Researcher: The target is bacterial cyclic pyranopterin monophosphate synthase.

Target sequence: MEKKLSHINASGNAEMVDVSEKQVSSRIAIASGRVLFPTEVYKELRQQDFLGKKGSIVQTAVIAGIQGVKKTSELIPLCHQINLTKIDVDIVPGDNQFLITCTVKCDGKTGVEMEALTGVSVAALTLYDMCKALSQDIVISTIQLERKSGGKNDYER

Starting minibinder: GDELERLFREVESLARQAAEEGVEDEDLAEAFQAAQEAWQMLVDDPALAAQATSREAAREFFRNIIALFRRELRKARRRR

The two are predicted to dock like this:
Amino acid sequence: MEKKLSHINASGNAEMVDVSEKQVSSRIAIASGRVLFPTEVYKELRQQDFLGKKGSIVQTAVIAGIQGVKKTSELIPLCHQINLTKIDVDIVPGDNQFLITCTVKCDGKTGVEMEALTGVSVAALTLYDMCKALSQDIVISTIQLERKSGGKNDYER
Amino acid sequence: GDELERLFREVESLARQAAEEGVEDEDLAEAFQAAQEAWQMLVDDPALAAQATSREAAREFFRNIIALFRRELRKARRRR
Repeated sequence: MEKKLSHINASGNAEMVDVSEKQVSSRIAIASGRVLFPTEVYKELRQQDFLGKKGSIVQTAVIAGIQGVKKTSELIPLCHQINLTKIDVDIVPGDNQFLITCTVKCDGKTGVEMEALTGVSVAALTLYDMCKALSQDIVISTIQLERKSGGKNDYER
Repeated sequence: GDELERLFREVESLARQAAEEGVEDEDLAEAFQAAQEAWQMLVDDPALAAQATSREAAREFFRNIIALFRRELRKARRRR
């Protein structure tokens, strides 16, 4: 596009660029992150089938992640509220870690990468919070965007 | 269909029983508040509530809170 204002006609092509910004499209974003544990801490969690004092740590973190996605506009000051059509938070136990993946979809005019990143972040914080009594060496790591599409600039990691 | 509602209403019933019997602590209060917030989220977003993965997560979440309340009530009743 460029010409910065290659569409600078106030109503014509600038309006088509503006209309393009106003046009609703199907948008998706996927983010991921990890929570890393010392080996002995993770072994203990696995022996307890990932059940903490207040219930399952995985299911609690999934719910918290979904809540975080829905509350993104309250947490990130310049993010507007977006009507989402799908929120999926998945947490997979791995080698001394949990891998978190958050997928978010909307029909809208803005991407949902911040919603996906927020979902991962809140799920990770919740896993940390539920396990912190076991160790100060738990690490939230590698929160990153994996994919976005449906907007002007698609991305795949 | 209304399994998630039934599970949430069971959480409510157990929380009421715990309050009536003086079985209260910070963990139970936090668990109940978390259940209320999760339930409200599902009520406010029918598309989310219809997703199989969300339903499975919520089902397990409510069941674990139910188990927590039942365990604490059982412990307190044995002390009487």

Modeller: Every structure and binding effect here is computed, not measured.

Researcher: The binder's Asp27, in helix 2, forms salt bridges with target Lys53 and Lys54 and rests against the latter. Would Asp27Thr be considered an affinity-maturing change?

Modeller: No, it severely erodes predicted affinity, and no reliable bound arrangement emerges. Besides lacking the charge, threonine branches close to the backbone, which may unsettle the helix. The starting sequence remains the working design.

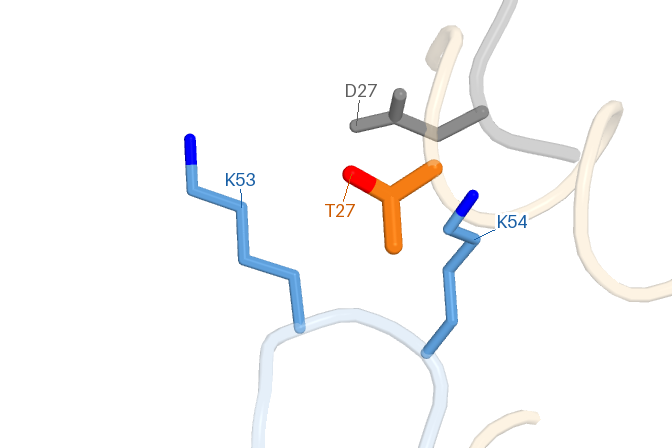
Asp27Thr beside target Lys53 and Lys54, with the old side chain gray, the new one orange and target residues blue. Dashes in these pictures mark polar contacts in a single prediction; a bond that most other predictions lack is treated as absent in the text.

Researcher: Binder Asp45, in a loop, pairs with target Lys70, while binder Glu60, in helix 4, lies against target Gln59. If we make Asp45Asn and Glu60Lys, do we lose affinity?

Modeller: Yes, predicted affinity falls sharply, and the candidate cannot be placed with confidence. Making the binder more positive may suit this lysine-rich site poorly, but the two effects cannot be separated.

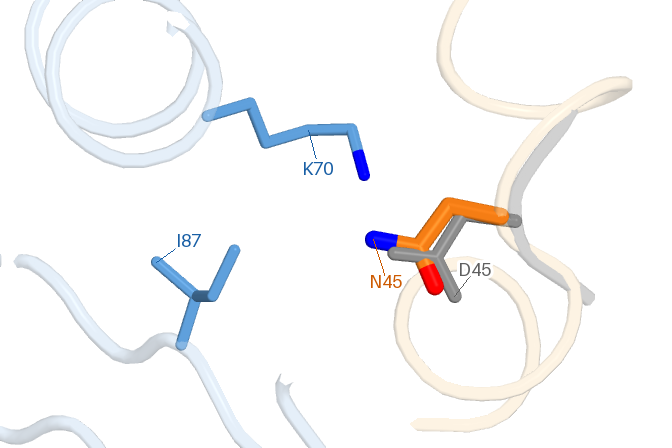
Asp45Asn overlaid on the earlier pose, near target Lys70 and Ile87.

Researcher: In binder helix 4, Ala57 touches target Val62, close to where Glu60 meets target Gln59. Explain what Ala57Leu with Glu60Phe does to binding.

Modeller: The pair greatly impairs modelled binding and leaves the docking uncertain. The larger hydrophobic side chains may crowd this face of the helix.

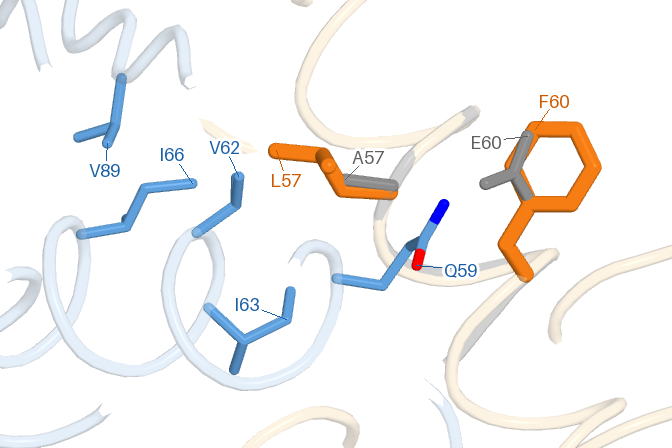
Ala57Leu and Glu60Phe overlaid on the earlier pose, near target Gln59, Val62 and Ile63.

Researcher: How does a candidate with Asp45Phe and Ala57Lys, altering the partners of target Lys70 and Val62, stack up against the working design?

Modeller: Far behind it in the predictions, with no trustworthy complex. Phenylalanine cannot form the salt bridge, and lysine would bring a long, charged side chain to a hydrophobic spot. Either could be responsible.

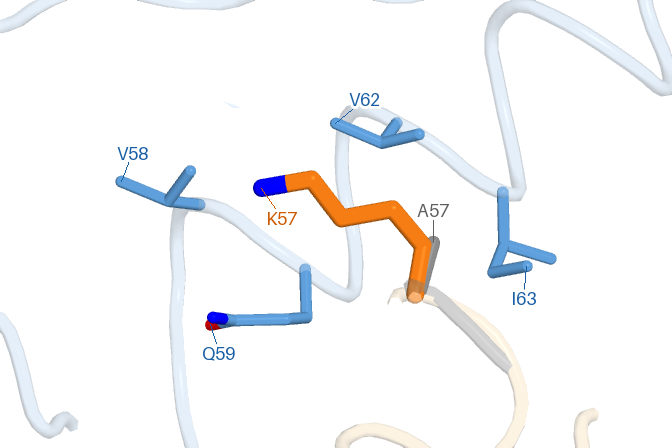
Ala57Lys overlaid on the earlier pose, near target Gln59, Val62 and Ile63.

Researcher: Would Glu60Leu alone, at the contact with target Gln59, mature affinity?

Modeller: No, computed affinity erodes badly, and the binder finds no convincing placement. Changing this position is therefore enough to do harm. Glutamate's charge may suit the polar surroundings, though its one contact does not explain so large a loss.

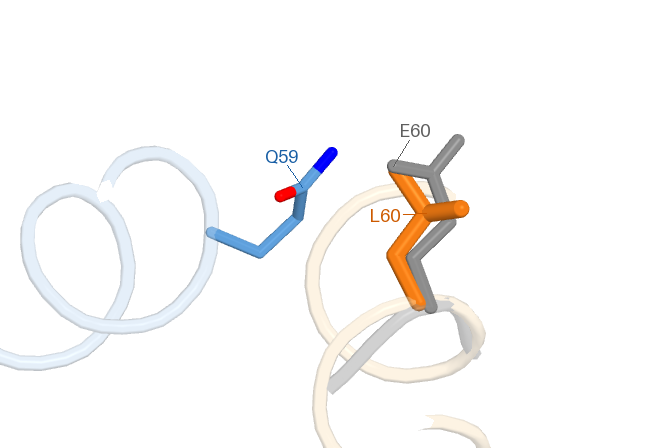
Glu60Leu overlaid on the earlier pose, beside target Gln59.

Researcher: The binder's loop residue Gln51 leans on target Lys86 and hydrogen-bonds to the backbone of target Ile87. Binder Ala49, in helix 3, has no steady contact. If we make Ala49Ser and Gln51Asn, do we lose affinity?

Modeller: Yes, a steep fall is predicted, with the bound geometry unresolved. Asparagine is one carbon shorter than glutamine and may not reach that backbone, although the serine could also contribute.

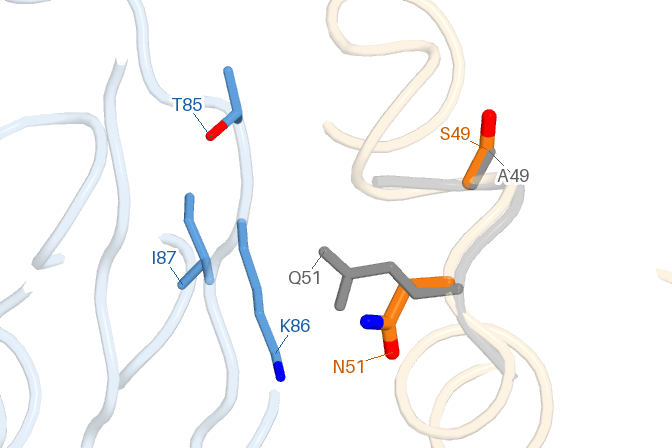
Gln51Asn and Ala49Ser overlaid on the earlier pose, near target Thr85, Lys86 and Ile87.

Researcher: Binder Leu48, in helix 3, sits against target Ile66, and binder Ser54, in helix 4, grazes target Ile66 and Ile87. How does Leu48Gln with Ser54Val stack up?

Modeller: Ahead on predicted binding, so it becomes the working design. Gln48 touches and hydrogen-bonds to target Lys70, while Val54 still only brushes the two isoleucines. Binder Gln51 adds contact with target Thr85 and a hydrogen bond to the backbone of target Leu84, and binder Asp27 settles against target Lys53. Binder Thr53 loses its hydrogen bond to target Asp88, and binder Ala57 leaves target Val62. The interface seems to readjust, and neither replacement can take sole credit.

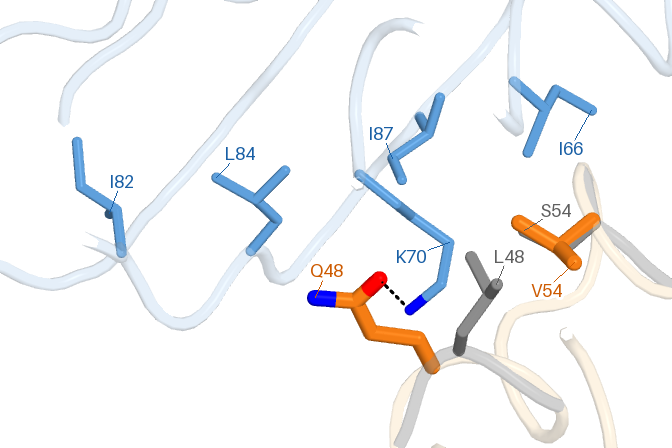
Leu48Gln and Ser54Val near target Ile66, Lys70 and Ile87, with the old binder overlaid on the new pose.

Researcher: Binder Gln51 now hydrogen-bonds to the target backbone at Leu84 and Ile87, lying along Thr85 and Lys86 between them. Would Gln51His count as affinity-maturing?

Modeller: No, it strongly erodes expected affinity and yields no dependable pose. A rigid ring probably cannot reproduce the hydrogen bonds of glutamine's flexible amide.

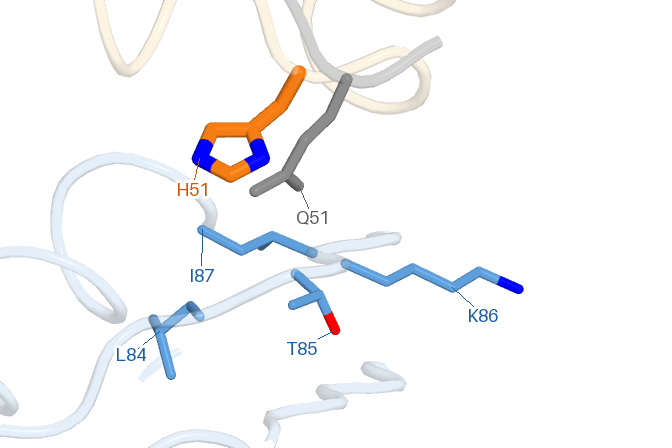
Gln51His beside target Leu84, Thr85, Lys86 and Ile87.

Researcher: Binder Glu37, in helix 2, just reaches target Gln67, and binder Asp45 still pairs with target Lys70. If we make Glu37Asp and Asp45Asn, do we lose affinity?

Modeller: Yes, modelled affinity drops heavily, and the new contacts cannot be read reliably. Neutralizing the salt bridge is a plausible cause, but aspartate at position 37 could also weaken the helix.

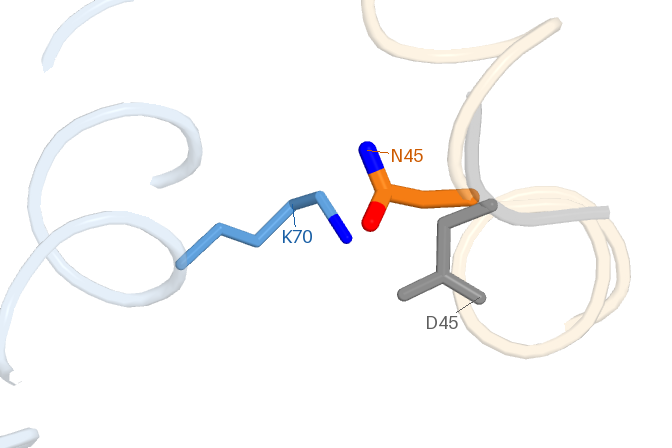
Asp45Asn overlaid on the earlier pose, beside target Lys70.

Researcher: Binder Phe61, in helix 4, presses against target Thr60 and Ile63. Explain what Phe61His does to binding.

Modeller: It severely impairs predicted binding, leaving no well-defined complex. Histidine is smaller and more polar, so it is probably a poor cover for the hydrophobic isoleucine.

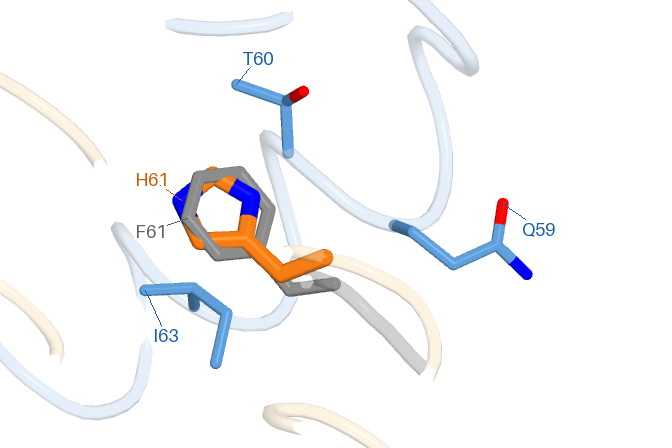
Phe61His beside target Gln59, Thr60 and Ile63.

Researcher: Binder Ala34, in helix 2, makes no consistent target contact. How does Ala34Phe compare with the working design?

Modeller: It comes out ahead in the predictions and is carried forward. The ring lies across target Thr60, Ile63, Ala64 and Gln67, and binder Phe61 gains contact with target Gln59. Phenylalanine apparently covers a largely nonpolar stretch of target helix that alanine is too small to reach.

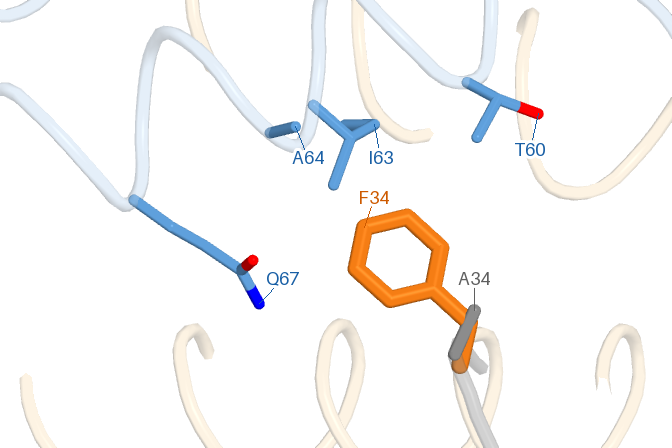
Ala34Phe beside target Thr60, Ile63, Ala64 and Gln67.

Researcher: With binder Phe34 on that patch and binder Glu60 against target Gln59, would Phe34Tyr plus Glu60Asn mature affinity?

Modeller: No, predicted affinity erodes greatly. Tyr34 retains only target Thr60, while Asn60 still touches target Gln59. The added hydroxyl may displace the ring from its patch, but losing glutamate's charge could matter too, given the Glu60Leu result.

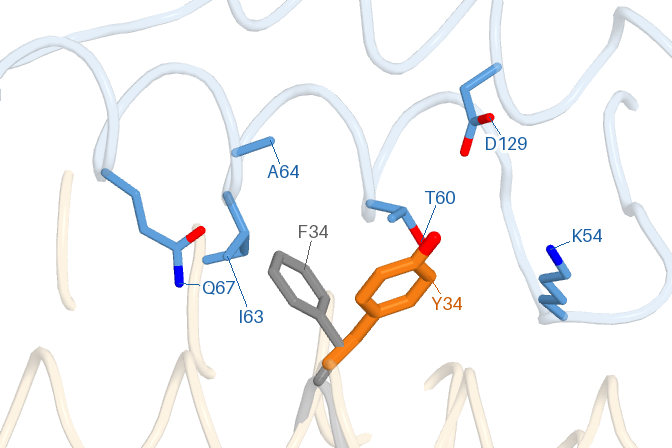
Phe34Tyr with target Thr60, Ile63, Ala64 and Gln67.

Researcher: Binder Ile65, in helix 4, skims target Lys54. If we make Ile65Lys and also replace the ring on that helical patch through Phe34Ser, do we lose affinity?

Modeller: Yes, computed affinity plunges, and no credible docking remains. Serine is too small to cover the patch, and the new lysine may repel target Lys54. Their shares of the loss are unknown.

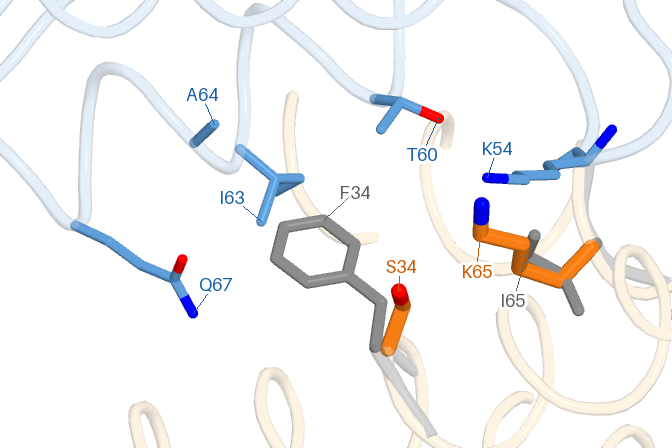
Phe34Ser and Ile65Lys overlaid on the earlier pose, near target Lys54, Thr60, Ile63 and Gln67.

Researcher: Binder Glu56, in helix 4, has no lasting contact with the target. Explain what Glu56Arg does to binding.

Modeller: It leaves predicted binding about unchanged, so the working design keeps glutamate. Arg56 does form a salt bridge with target Asp88, but the attraction may only repay the cost of shedding water and restraining a flexible side chain.

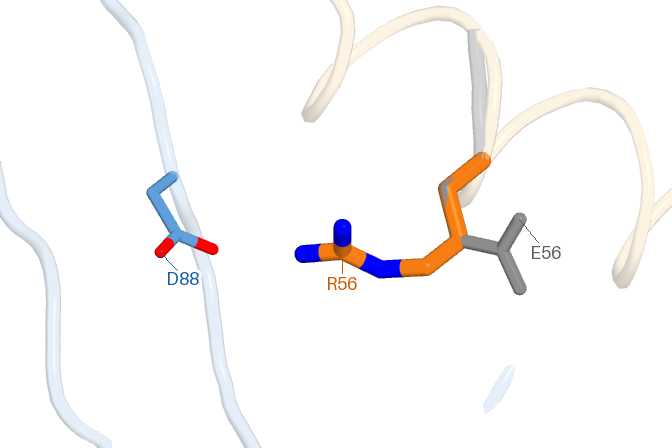
Glu56Arg beside target Asp88.

Researcher: Binder Gln48 currently rests on target Lys70. How does Gln48Leu, restoring the starting residue, stack up?

Modeller: Ahead on modelled binding, and leucine joins the working design. It now lies against target Ile87, a natural hydrophobic partner. This suggests that the earlier paired gain owes more to Ser54Val than to Leu48Gln, although Ala34Phe has since changed the background.

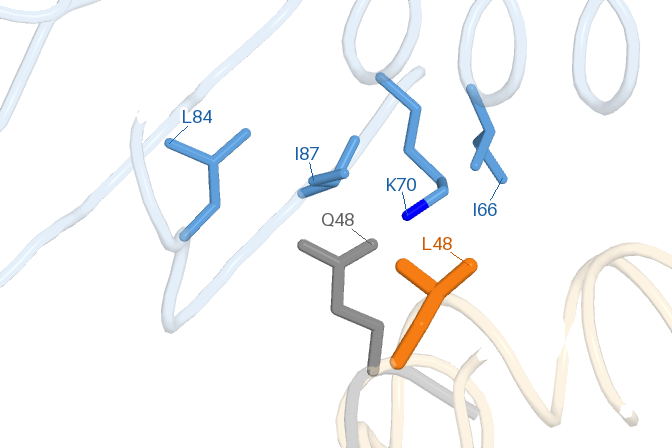
Gln48Leu among target Ile66, Lys70, Leu84 and Ile87.

Researcher: Binder Thr53, in helix 4, now hydrogen-bonds to the backbone of target Ile87 and touches target Asp88. Would Thr53Gln be an affinity-maturing replacement?

Modeller: No, it erodes predicted affinity. Gln53 contacts target Lys86 and Asp88 but lacks the backbone hydrogen bond. Threonine's short side chain probably holds its hydroxyl at a distance that glutamine overshoots.

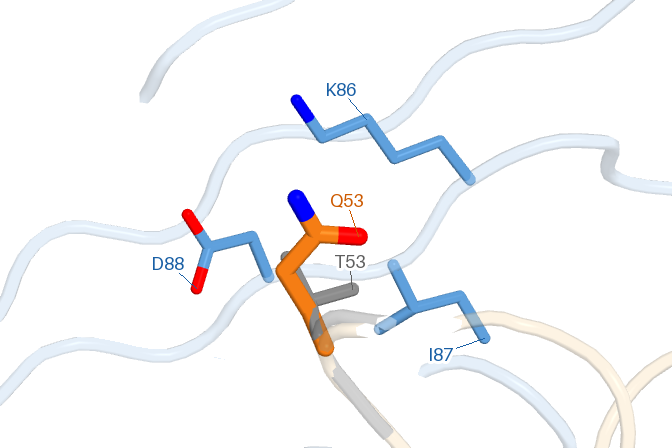
Thr53Gln beside target Lys86, Ile87 and Asp88.

Researcher: Binder Asp45 both lies against target Lys70 and forms a salt bridge with it. If we make Asp45Leu, do we lose affinity?

Modeller: Yes, expected affinity falls a long way. Leu45 still touches the lysine, but the salt bridge disappears, as does binder Met41's contact with that same lysine. This single replacement suggests that the position needs its negative charge, consistent with the paired candidates that remove it.

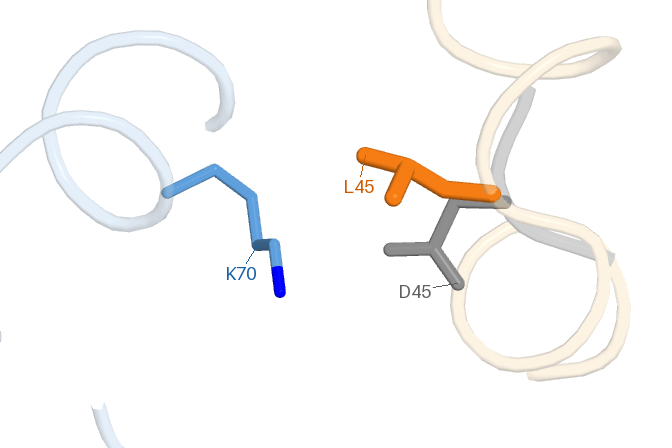
Asp45Leu beside target Lys70.

Researcher: Binder Asp27 now sits against target Lys53 and Lys54 without salt bridges. Explain what Asp27Ala does to binding.

Modeller: It leaves modelled binding essentially unchanged, and aspartate stays. Ala27 keeps contact with target Lys53 only. The charge seems dispensable here, so the loss with threonine may reflect its branched shape or the different starting interface.

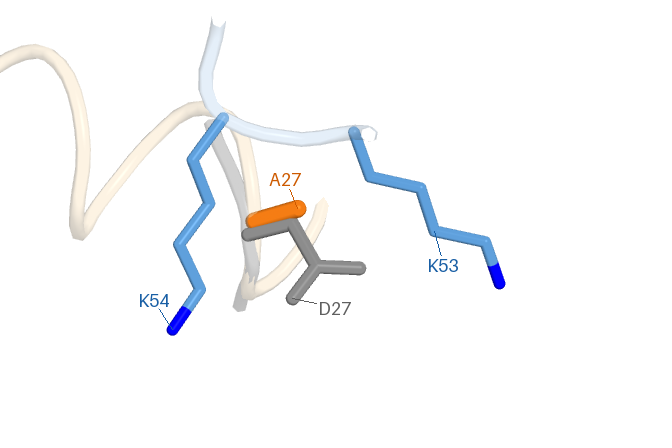
Asp27Ala beside target Lys53 and Lys54.

Researcher: Which design is best overall?

Modeller: The working design carrying Ala34Phe and Ser54Val, which is predicted to bind far better than the start and has a confidently modelled interface.

Its sequence: GDELERLFREVESLARQAAEEGVEDEDLAEAFQFAQEAWQMLVDDPALAAQATVREAAREFFRNIIALFRRELRKARRRR

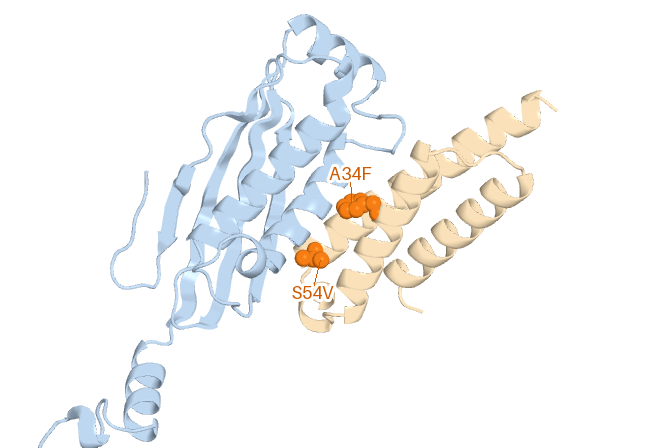
The whole final complex, with the target pale blue, the binder pale orange and the Ala34Phe and Ser54Val side chains as orange spheres.

Researcher: What does this target want from a binder?

Modeller: The predictions favor a hydrophobic center, with phenylalanines at binder positions 34 and 61 covering the target helix around Thr60 and Ile63. Nearby, binder Leu48 meets target Ile87, and binder Met41 and Val54 meet target Ile66, though neither of those two is varied alone.

Around that center, they favor specific polar side chains on the binder: aspartate at 45 to pair with target Lys70, glutamine at 51 and threonine at 53 to hydrogen-bond to the target strand's backbone at Ile87, and glutamate at 60 beside target Gln59.

They argue against making the aromatic positions more polar, reshaping the side chains that bond to the backbone, or removing the acids at binder positions 45 and 60. Bulk at binder position 57 is suspect, though seen only in pairs, and position 27 accepts alanine but, in the starting design, not threonine. An extra salt bridge to target Asp88 brings no clear predicted gain.